Tuning an antibody Fv against HndB

A glutamate sits in a loop just past the end of a helix, held by both a salt bridge and backbone hydrogen bonds from the starting antibody. It belongs to our target, the NADP-reducing hydrogenase subunit HndB from Anaerolineae, of which this sequence may be one domain. All structures and binding effects described here come from computation rather than experiment.

Target: MDRIRSLDDLKKAKDSALQKEREEAEKHRFQVRVSLGSCGIAVGAAETFEALERLIVEKEANGVLLKKVGCIGLCSLEPVIQVAETDRPQVTYGKVTPAVARRIFAEHIEKGLVVQEFVVEKI

Starting Fv: VH: EVKLVESGGGLVQPGGSLKLSCAASGIDFSKVILSWVRQTPEKRLEWVAYIRGVSGSTYYPDTVKGRFTISRDNAKNSLYLQMSSLRSEDTAMYYCARLPTGFGSPRDKYVWGAGTTVTVSS VL: DIQMTQSPSSLSASLGGKVTITCKASQDIGDRLAWYQHKPGKGPRLLIQYSSTLQPDIPSRFTGSGSGRDYSFSISNLEPEDIAIYYCLQYFDDYTFGGGTQLEIK

Here is the predicted structure of the unmutated complex.
């Protein structure tokens, strides 16, 4: 809104942004990212995103932040989602239909157990 | 401030019935899972029911299934536990609680009431 | 059903000391473990969830650790206000509380 007038103003803006990021991370045990680039949309990633949205409401899952992201270079494995739980490695899942998304939600998100069957190995 | 206040406890004979109430404030009651938990005279804690916010689905352990019914009235911001066919082993302090879930925010308020006592004795 | 075995059932320790309480689950519970403090006349107070995540208003002298089936809870720099019964709670599949640990301070 107002122009930045000094190094002190810039530092305050940076510190405020860093605190906001920390607060968001503290509110959400999980961040779930759905690839919604052209490749993913063509094979049903929008339906996967909608299934996860519905699950979050139905399960009162206020510790889950659902995000849309672009293509991550794994088009042959779309729909792709990434699940990041606090203090645990991020897991990438491929071929995630709505039914698979429900299973990942029930096992990984609800119970903290990775669904190995759908884990994508590194490129 | 999230606050839960139980009422309705008392003395009842075996085979009798009793209805507990829990008044909630400081929370959108329709969007959270709420539970009844009891503490036995031996100081063991046991869940006896929980009800989901959105779906309204109810869950019970085998020890009370068929005898206890959890319900809620969102307009009154109230949770209920209808107990029937009461037994001496149901004697406990009964708490209304919001318990953690496997996907709940670590920053949410997971609180209990102070409890209401149920005594089942002849 | 998931069983939770909490040890010990009672503890006696000195002010300023440290105590450790353990809970063992009958199966892997994916860090879905909470620690509670219960004092007479009040409802239980949540201290830790997700095995090690301290609740905002809880002093850092309370700590939790563990994974899989084996979980630990410690209190350092013991204070008189820490006299209570402590319980673990698994919330992996429905709910199971540990048997409780009565803490006394001499």
């Amino acid at each position: 809104m107002d122009r930045i007038r000094s190094l002190d103003d810039l530092k305050k803006a940076k510190d405020s942004a860093l605190q906001k990021e920390r607060e968001e991370a503290e509110k959400h045990r999980f961040q779930v990212r759905v690839s919604l680039g052209s490749c993913g949309i063509a094979v049903g990633a929008a339906e996967t995103f909608e299934a996860l949205e519905r699950l979050i409401v139905e399960k009162e899952a206020n510790g889950v932040l659902l995000k849309k992201v672009g293509c991550i270079g794994l088009c042959s494995l779309e729909p792709v989602i990434q699940v990041a739980e606090t203090d645990r490695p991020q897991v990438t899942y491929g071929k995630v239909t709505p039914a698979v998304a429900r299973r990942i939600f029930a096992e990984h998100i609800e119970k903290g157990l990775v669904v190995q069957e759908f884990v994508v190995e590194k490129i | 401030e999230v606050k839960l206040v139980e009422s309705g406890g008392g003395l009842v004979q075996p085979g009798g019935s009793l209805k507990l109430s829990c008044a909630a404030s400081g929370i959108d009651f329709s969007k959270v899972i709420l539970s009844w938990v009891r503490q036995t005279p031996e100081k063991r804690l046991e869940w006896v029911a929980y009800i989901r916010g959105v779906s309204g689905s109810t869950y019970y352990p085998d020890t009370v299934k068929g005898r206890f019914t959890i319900s809620r009235d969102n307009a009154k911001n109230s949770l209920y536990l209808q107990m029937s066919s009461l037994r001496s082993e149901d004697t406990a302090m009964y708490y209304c609680a919001r318990l953690p879930t496997g996907f709940g925010s670590p920053r949410d308020k997971y609180v209990w009431g102070a409890g209401t006592t149920v005594t089942v004795s002849s | 059903d998931i069983q939770m075995t909490q040890s010990p059932s009672s503890l006696s320790a000195s002010l300023g000391g440290k105590v450790t309480i353990t809970c063992k689950a009958s199966q892997d519970i994916g860090d879905r473990l909470a620690w509670y403090q219960h004092k007479p006349g009040k409802g239980p107070r949540l201290l830790i969830q997700y095995s090690s995540t301290l609740q905002p208003d809880i002093p850092s002298r309370f700590t939790g650790s563990g994974s899989g089936r084996d979980y630990s809870f410690s209190i350092s720099n013991l204070e008189p206000e820490d006299i209570a019964i402590y319980y673990c709670l698994q919330y992996f599949d429905d709910y199971t509380f540990g048997g409780g640990t009565q803490l006394e301070i001499k």

Numbering is sequential along each chain. Antibody residues carry the label VH or VL, and unlabelled residues are the target's. The glutamate is Glu60, met by CDR-H2. CDR-H3 lies along Asn62 and Gly63 and reaches the helix bearing Glu26 and Lys27, while VL faces Arg29, Glu85, Arg88 and Ile109 to Lys111. Each design is built on the current lead and compared with it, beginning with the starting Fv.

VH G104P/VL Y50S makes the modelled interaction much weaker. VH Gly104, in CDR-H3, grazes Arg29, Asn62 and Gly63, and VL Tyr50, in CDR-L2, lies against Arg29. Proline restricts the backbone and serine removes a ring, so either could matter, but the mutant's placement is too uncertain to say.

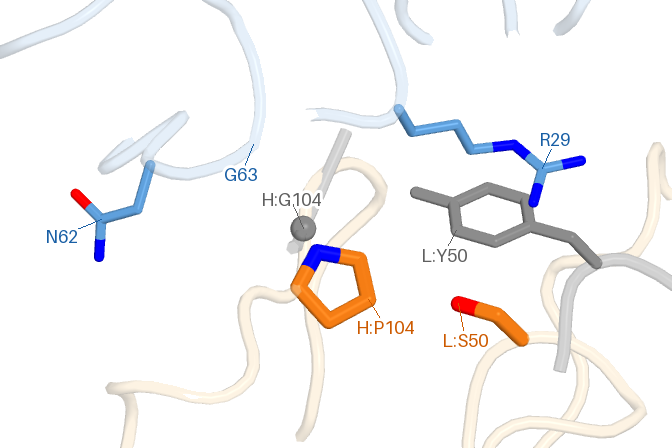
VH G104P/VL Y50S near Arg29, Asn62 and Gly63, with old side chains gray, new ones orange and target residues blue, as in all the close-ups. Dashes in these pictures mark polar contacts in a single prediction; the description keeps to bonds found in a majority of the models.

VH G53M/VL D31N is a far poorer predicted binder, with no reliable docking. In the lead, the backbone of VH Gly53 in CDR-H2 hydrogen bonds to Glu60, and VL Asp31 in CDR-L1 just reaches Arg88. Methionine may crowd the former, while asparagine removes a favorable charge near the latter.

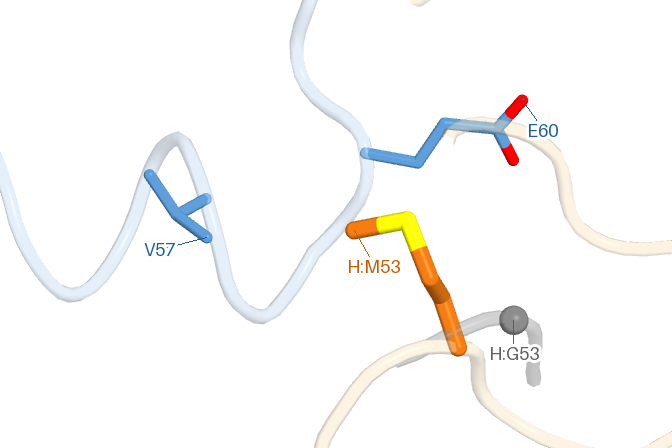
VH G53M beside Val57 and Glu60.

VL G30N/F92Y is predicted to stabilize the complex. VL Gly30 in CDR-L1 only brushes Arg88, whereas asparagine hydrogen bonds to it and to the Lys111 backbone. In CDR-L3, VL Tyr92 keeps the phenylalanine's packing against Lys111 and also bonds to that residue's backbone. These polar links plausibly outweigh the contact lost between VH Phe103 and Glu60. Both mutations enter the current lead.

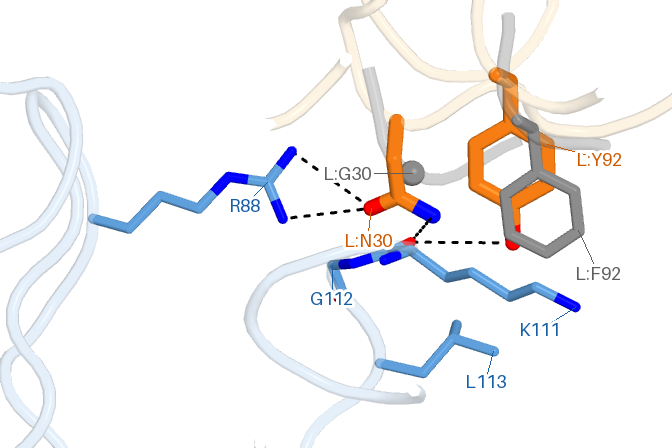
VL G30N/F92Y with Arg88, Lys111, Gly112 and Leu113.

VH G53A/VL R32Q is expected to hurt. VH Ala53 keeps the backbone bond to Glu60. The larger change is in CDR-L1, where VL Arg32 forms a salt bridge with Glu85 and bonds to the Ile109 backbone, and glutamine offers only a bond to the Glu110 backbone. Those lost links may be worth more than relief from the nearby positive charges of Arg29 and Arg88.

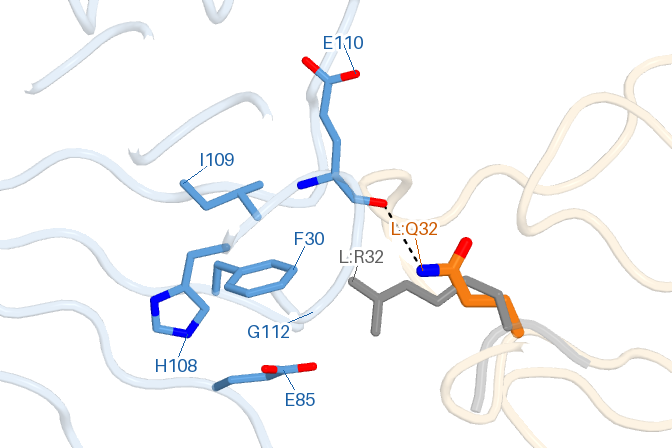
VL R32Q among Glu85, Ile109 and Glu110.

With VL N30Q/R32V, the modelled interaction gets far weaker and the Fv finds no dependable position. Glutamine lengthens the side chain that links Arg88 and Lys111, possibly overshooting them, and valine cannot reproduce the arginine's salt bridge to Glu85.

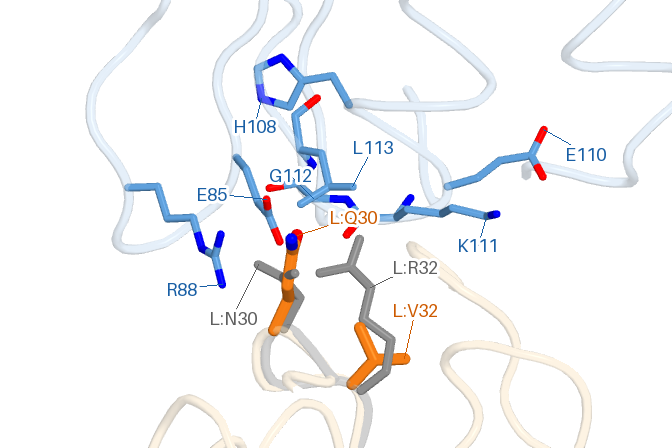
VL N30Q/R32V laid onto the earlier design's pose, near Glu85, Arg88 and Lys111.

VH G104S/VL Y92W is a poorer predicted binder. VH Ser104 gains nothing over glycine, merely skimming Asn62 and Gly63. VL Trp92 spreads across Glu110 and Lys111 but lacks the tyrosine's bond to the Lys111 backbone, suggesting that a larger ring is no substitute for a hydroxyl. Elsewhere, VH Arg52 loses its bond to the Lys59 backbone and VH Arg107 its salt bridge to Glu26.

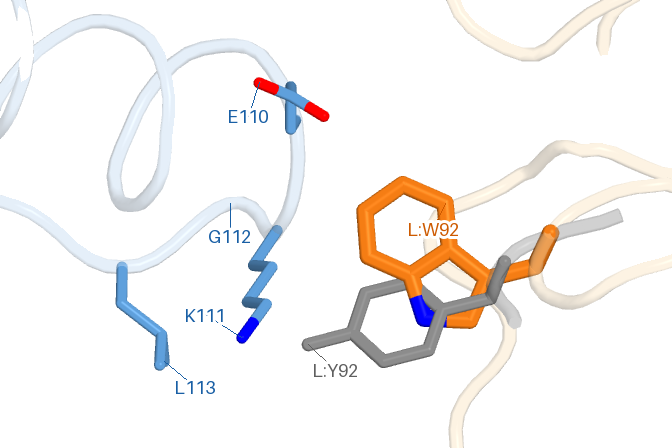
VL Y92W against Glu110 and Lys111.

VL N30D/Y92F is predicted to destabilize the complex. VL Asp30 forms a salt bridge with Arg88, but also brings a negative charge close to Glu85. Neither it nor VL Phe92 bonds to the Lys111 backbone, as both predecessors do. Where opposite charges sit together, a neutral amide that can donate and accept hydrogen bonds may fit better than an acid.

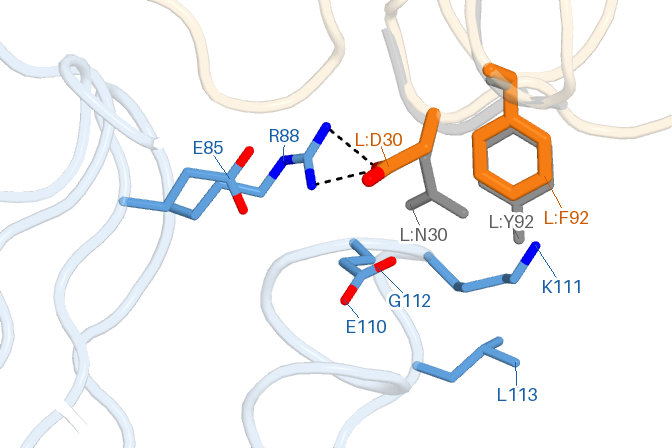
VL N30D/Y92F with Glu85, Arg88 and Lys111.

VH P106A/R107W is predicted to be tolerated, with essentially no net change. In CDR-H3, alanine gives up the proline's packing on Lys27 and His28, and tryptophan stays against Lys27 but loses the arginine's salt bridge to Glu26. Other contacts rearrange: VH Arg52 switches from Glu60 to Glu110, and VL Arg32 gains a bond to the Glu110 backbone. Such shifts may offset the losses. The lead stays as it is.

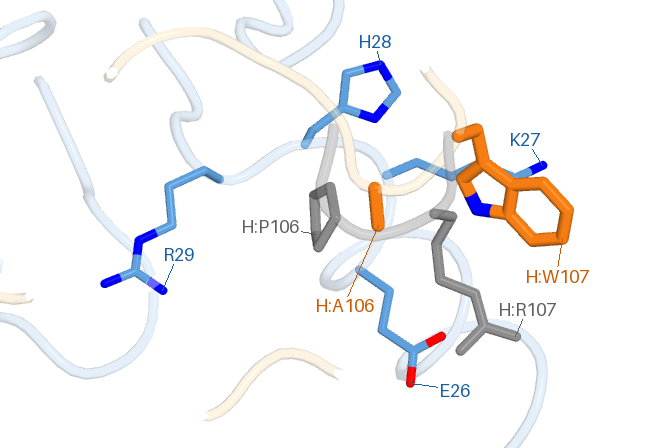
VH P106A/R107W beside Glu26, Lys27 and His28.

VH G53R/VL Y50E is predicted to be severely damaging. Each mutation makes a new contact: VH Arg53 leans on Val57 and bonds to its backbone, and VL Glu50 replaces ring packing on Arg29 with a salt bridge. However, Glu60 loses its backbone bonds from VH positions 53 and 54 and its salt bridge with VH Arg52. The added bulk may dislodge CDR-H2, though the lost ring could also contribute.

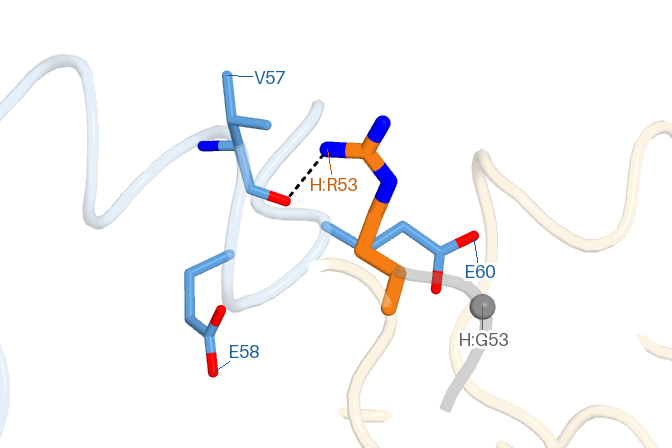
VH G53R near Val57, Glu58 and Glu60.

VH R52Q/S105F is expected to hurt considerably. VH Gln52 hardly reaches Glu58 and Glu60, abandoning the arginine's bonds to Lys59 and Glu60. VH Phe105 covers Lys27, His28, Asn62 and Gly63, but cannot make the serine's hydrogen bond to the Lys27 backbone, and VH Arg107 lets go of Glu26. Broader packing apparently fails to repay the lost polar contacts.

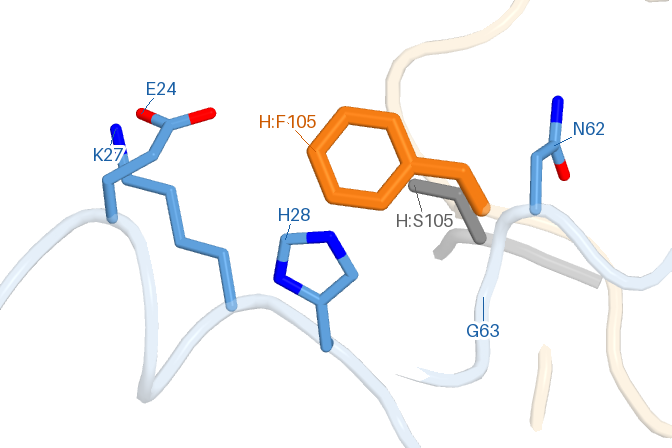
VH S105F among Lys27, His28, Asn62 and Gly63.

VH S105Q/VL R32G strongly destabilizes the predicted complex, leaving no trustworthy arrangement to inspect. Glutamine may be too long for the serine's place between Lys27 and Asn62, while glycine strips away the side chain that reaches Glu85 and Ile109.

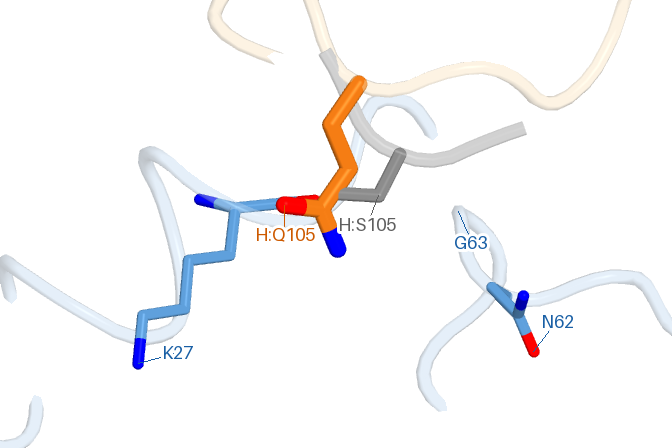
VH S105Q near Lys27, Asn62 and Gly63.

For VH G102E/G104N, the modelled interaction gets much weaker. VH Gly102 lightly touches Phe30 and Ile109, but glutamate finds no stable partner. VH Asn104 grazes the same residues as glycine, and VH Pro106 slips off Lys27. These small contact changes do not explain so large a drop; CDR-H3 may need these glycines for its shape.

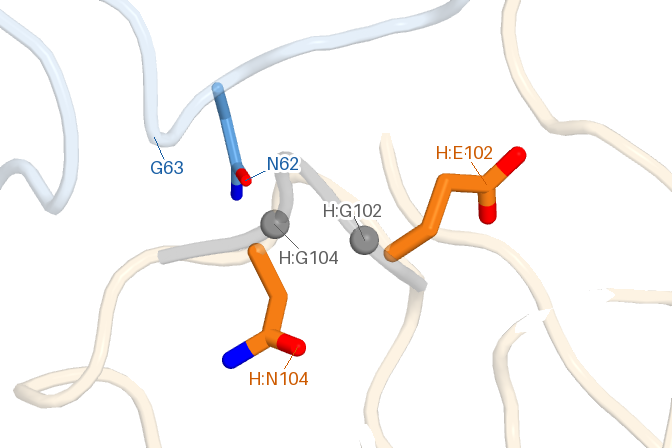
VH G102E/G104N near Asn62 and Gly63.

VH I33S/VL Y50F is a better predicted binder. In CDR-H1, VH Ile33 scarcely meets Glu60, whereas serine hydrogen bonds to it through both backbone and side chain. A small hydroxyl plausibly suits a carboxylate better than a hydrocarbon does. VL Phe50 preserves the packing on Arg29, and VL Arg32 gains contacts with Glu110 and Lys111. The gain comes despite VH Arg52 losing its bonds to Lys59 and Glu60, and VH Ser105 its backbone bond to Asn62. This design becomes the current lead.

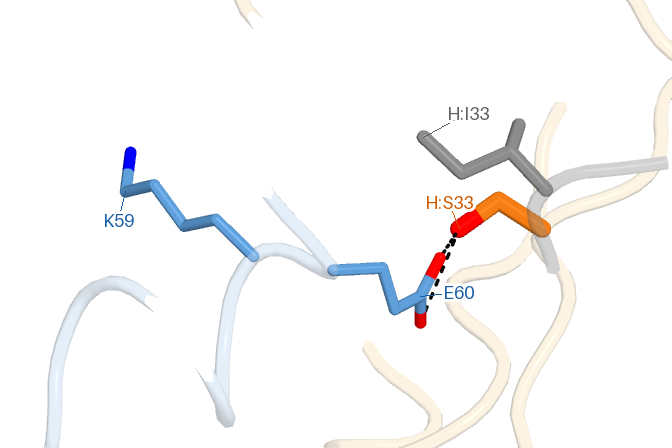
VH I33S beside Lys59 and Glu60.

VH S33N/G102Y is predicted to be highly damaging, and its binding position is unresolved. Asparagine may not match the serine's geometry at Glu60, and tyrosine puts a large ring where glycine sits by Phe30, Ile109 and Glu110.

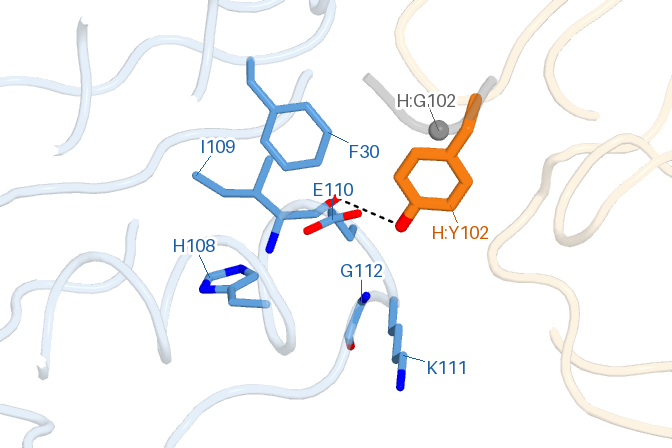
VH G102Y near Phe30, Ile109 and Glu110.

VH G53S/P106K weakens the modelled interaction. VH Ser53 loses the glycine's backbone bond to Glu60, and VH Lys106 trades the proline's packing on Lys27 for glancing contact with Glu26 and Lys27. Next door, VH Arg107 leaves Glu26 and lies near the like-charged Lys27. An extra positive charge seems to bring no benefit at this helix.

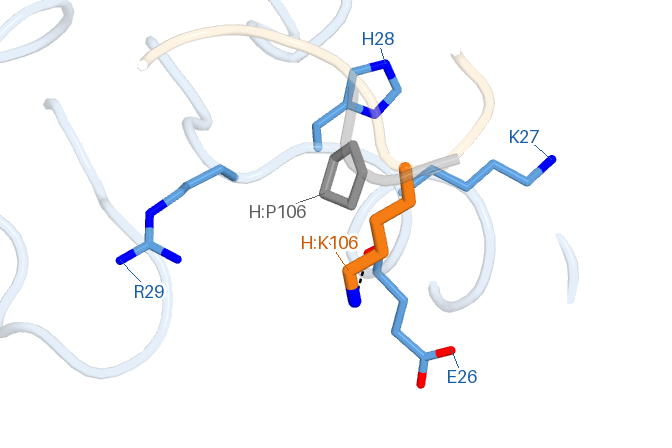
VH P106K beside Glu26 and Lys27.

VH V32T/F103G is predicted to be advantageous. VH Thr32 in CDR-H1, like valine, only brushes Glu60. In CDR-H3, VH Gly103 gives up the ring's packing on Lys59, Ala61 and Glu110 but keeps the backbone-to-backbone bond with Gly63. VH Val54 now meets Val57, and VH Asp108 settles against Asn62, although it also nears the negative Glu60. Removing the ring may let the loops sit closer, but the contacts do not clearly explain the gain. Both mutations join the current lead.

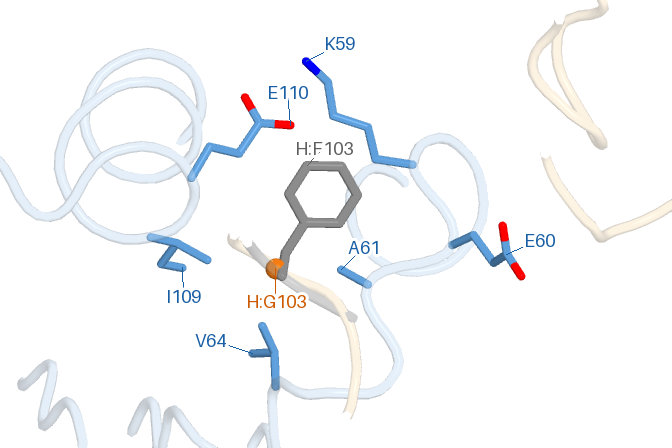
VH F103G near Lys59, Ala61 and Glu110.

VH R107P/VL R32F is a much poorer predicted binder and cannot be placed with confidence. It removes the salt bridges to both Glu26 and Glu85. Since the design with tryptophan at VH position 107 holds up, the likelier causes are proline's backbone constraint or the loss of VL Arg32.

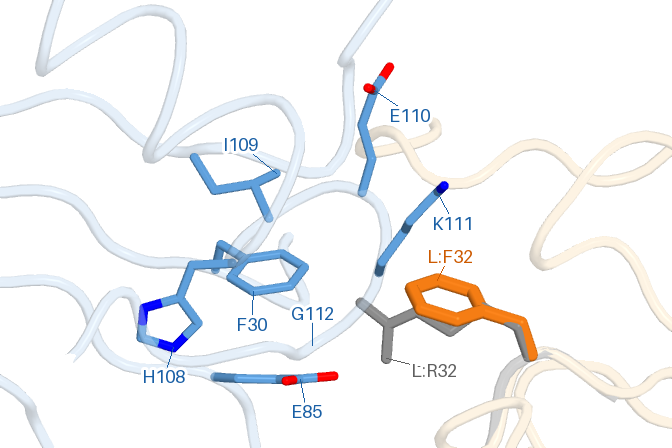
VL R32F laid onto the earlier design's pose, near Glu85, Ile109, Glu110 and Lys111.

The best design overall carries VH V32T/I33S/F103G and VL G30N/Y50F/F92Y. It is a far better predicted binder than the starting Fv, with a confidently modelled interface.

Final Fv: VH: EVKLVESGGGLVQPGGSLKLSCAASGIDFSKTSLSWVRQTPEKRLEWVAYIRGVSGSTYYPDTVKGRFTISRDNAKNSLYLQMSSLRSEDTAMYYCARLPTGGGSPRDKYVWGAGTTVTVSS VL: DIQMTQSPSSLSASLGGKVTITCKASQDINDRLAWYQHKPGKGPRLLIQFSSTLQPDIPSRFTGSGSGRDYSFSISNLEPEDIAIYYCLQYYDDYTFGGGTQLEIK

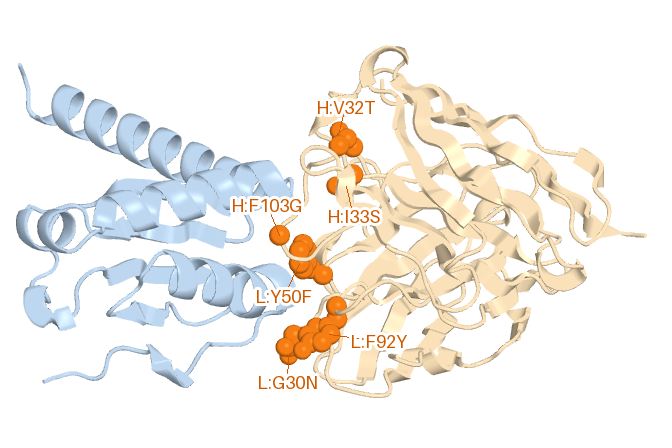
The final complex, with the target pale blue, the binder pale orange and side chains that differ from the start as orange spheres.

Because the mutations come in pairs, lessons about single positions remain inferences. At Glu60, the predictions favor a small hydrogen-bonding side chain, VH Ser33, joined in the final model by a salt bridge from VH Arg98, with VH Val54 resting on nearby Val57 and Glu58. Along the Asn62 loop they favor a slim CDR-H3: VH Gly103 pairs with the Gly63 backbone, VH Ser105 bonds to the Lys27 backbone, and VH Asp108 bonds to Asn62. The salt bridge from VH Arg107 to Glu26 appears more negotiable.

On the VL side, the predictions favor Arg32 for reaching Glu85 and the backbone of Ile109 and Glu110, and a short neutral amide, VL Asn30, between Arg88 and Lys111. VL Asp31 supplies the charge partner for Arg88. Aromatic rings suit the long basic side chains, with VL Phe50 on Arg29 and VL Tyr92 on Lys111, although the tyrosine's hydrogen bond is not retained in the final model.

The predictions argue against adding side chains at VH Gly53, Gly102 or Gly104, enlarging VH Ser105, replacing VL Arg32, or dropping the ring at VL position 50. Every design that does one of these is a poorer predicted binder, even when it gains a salt bridge or broader packing.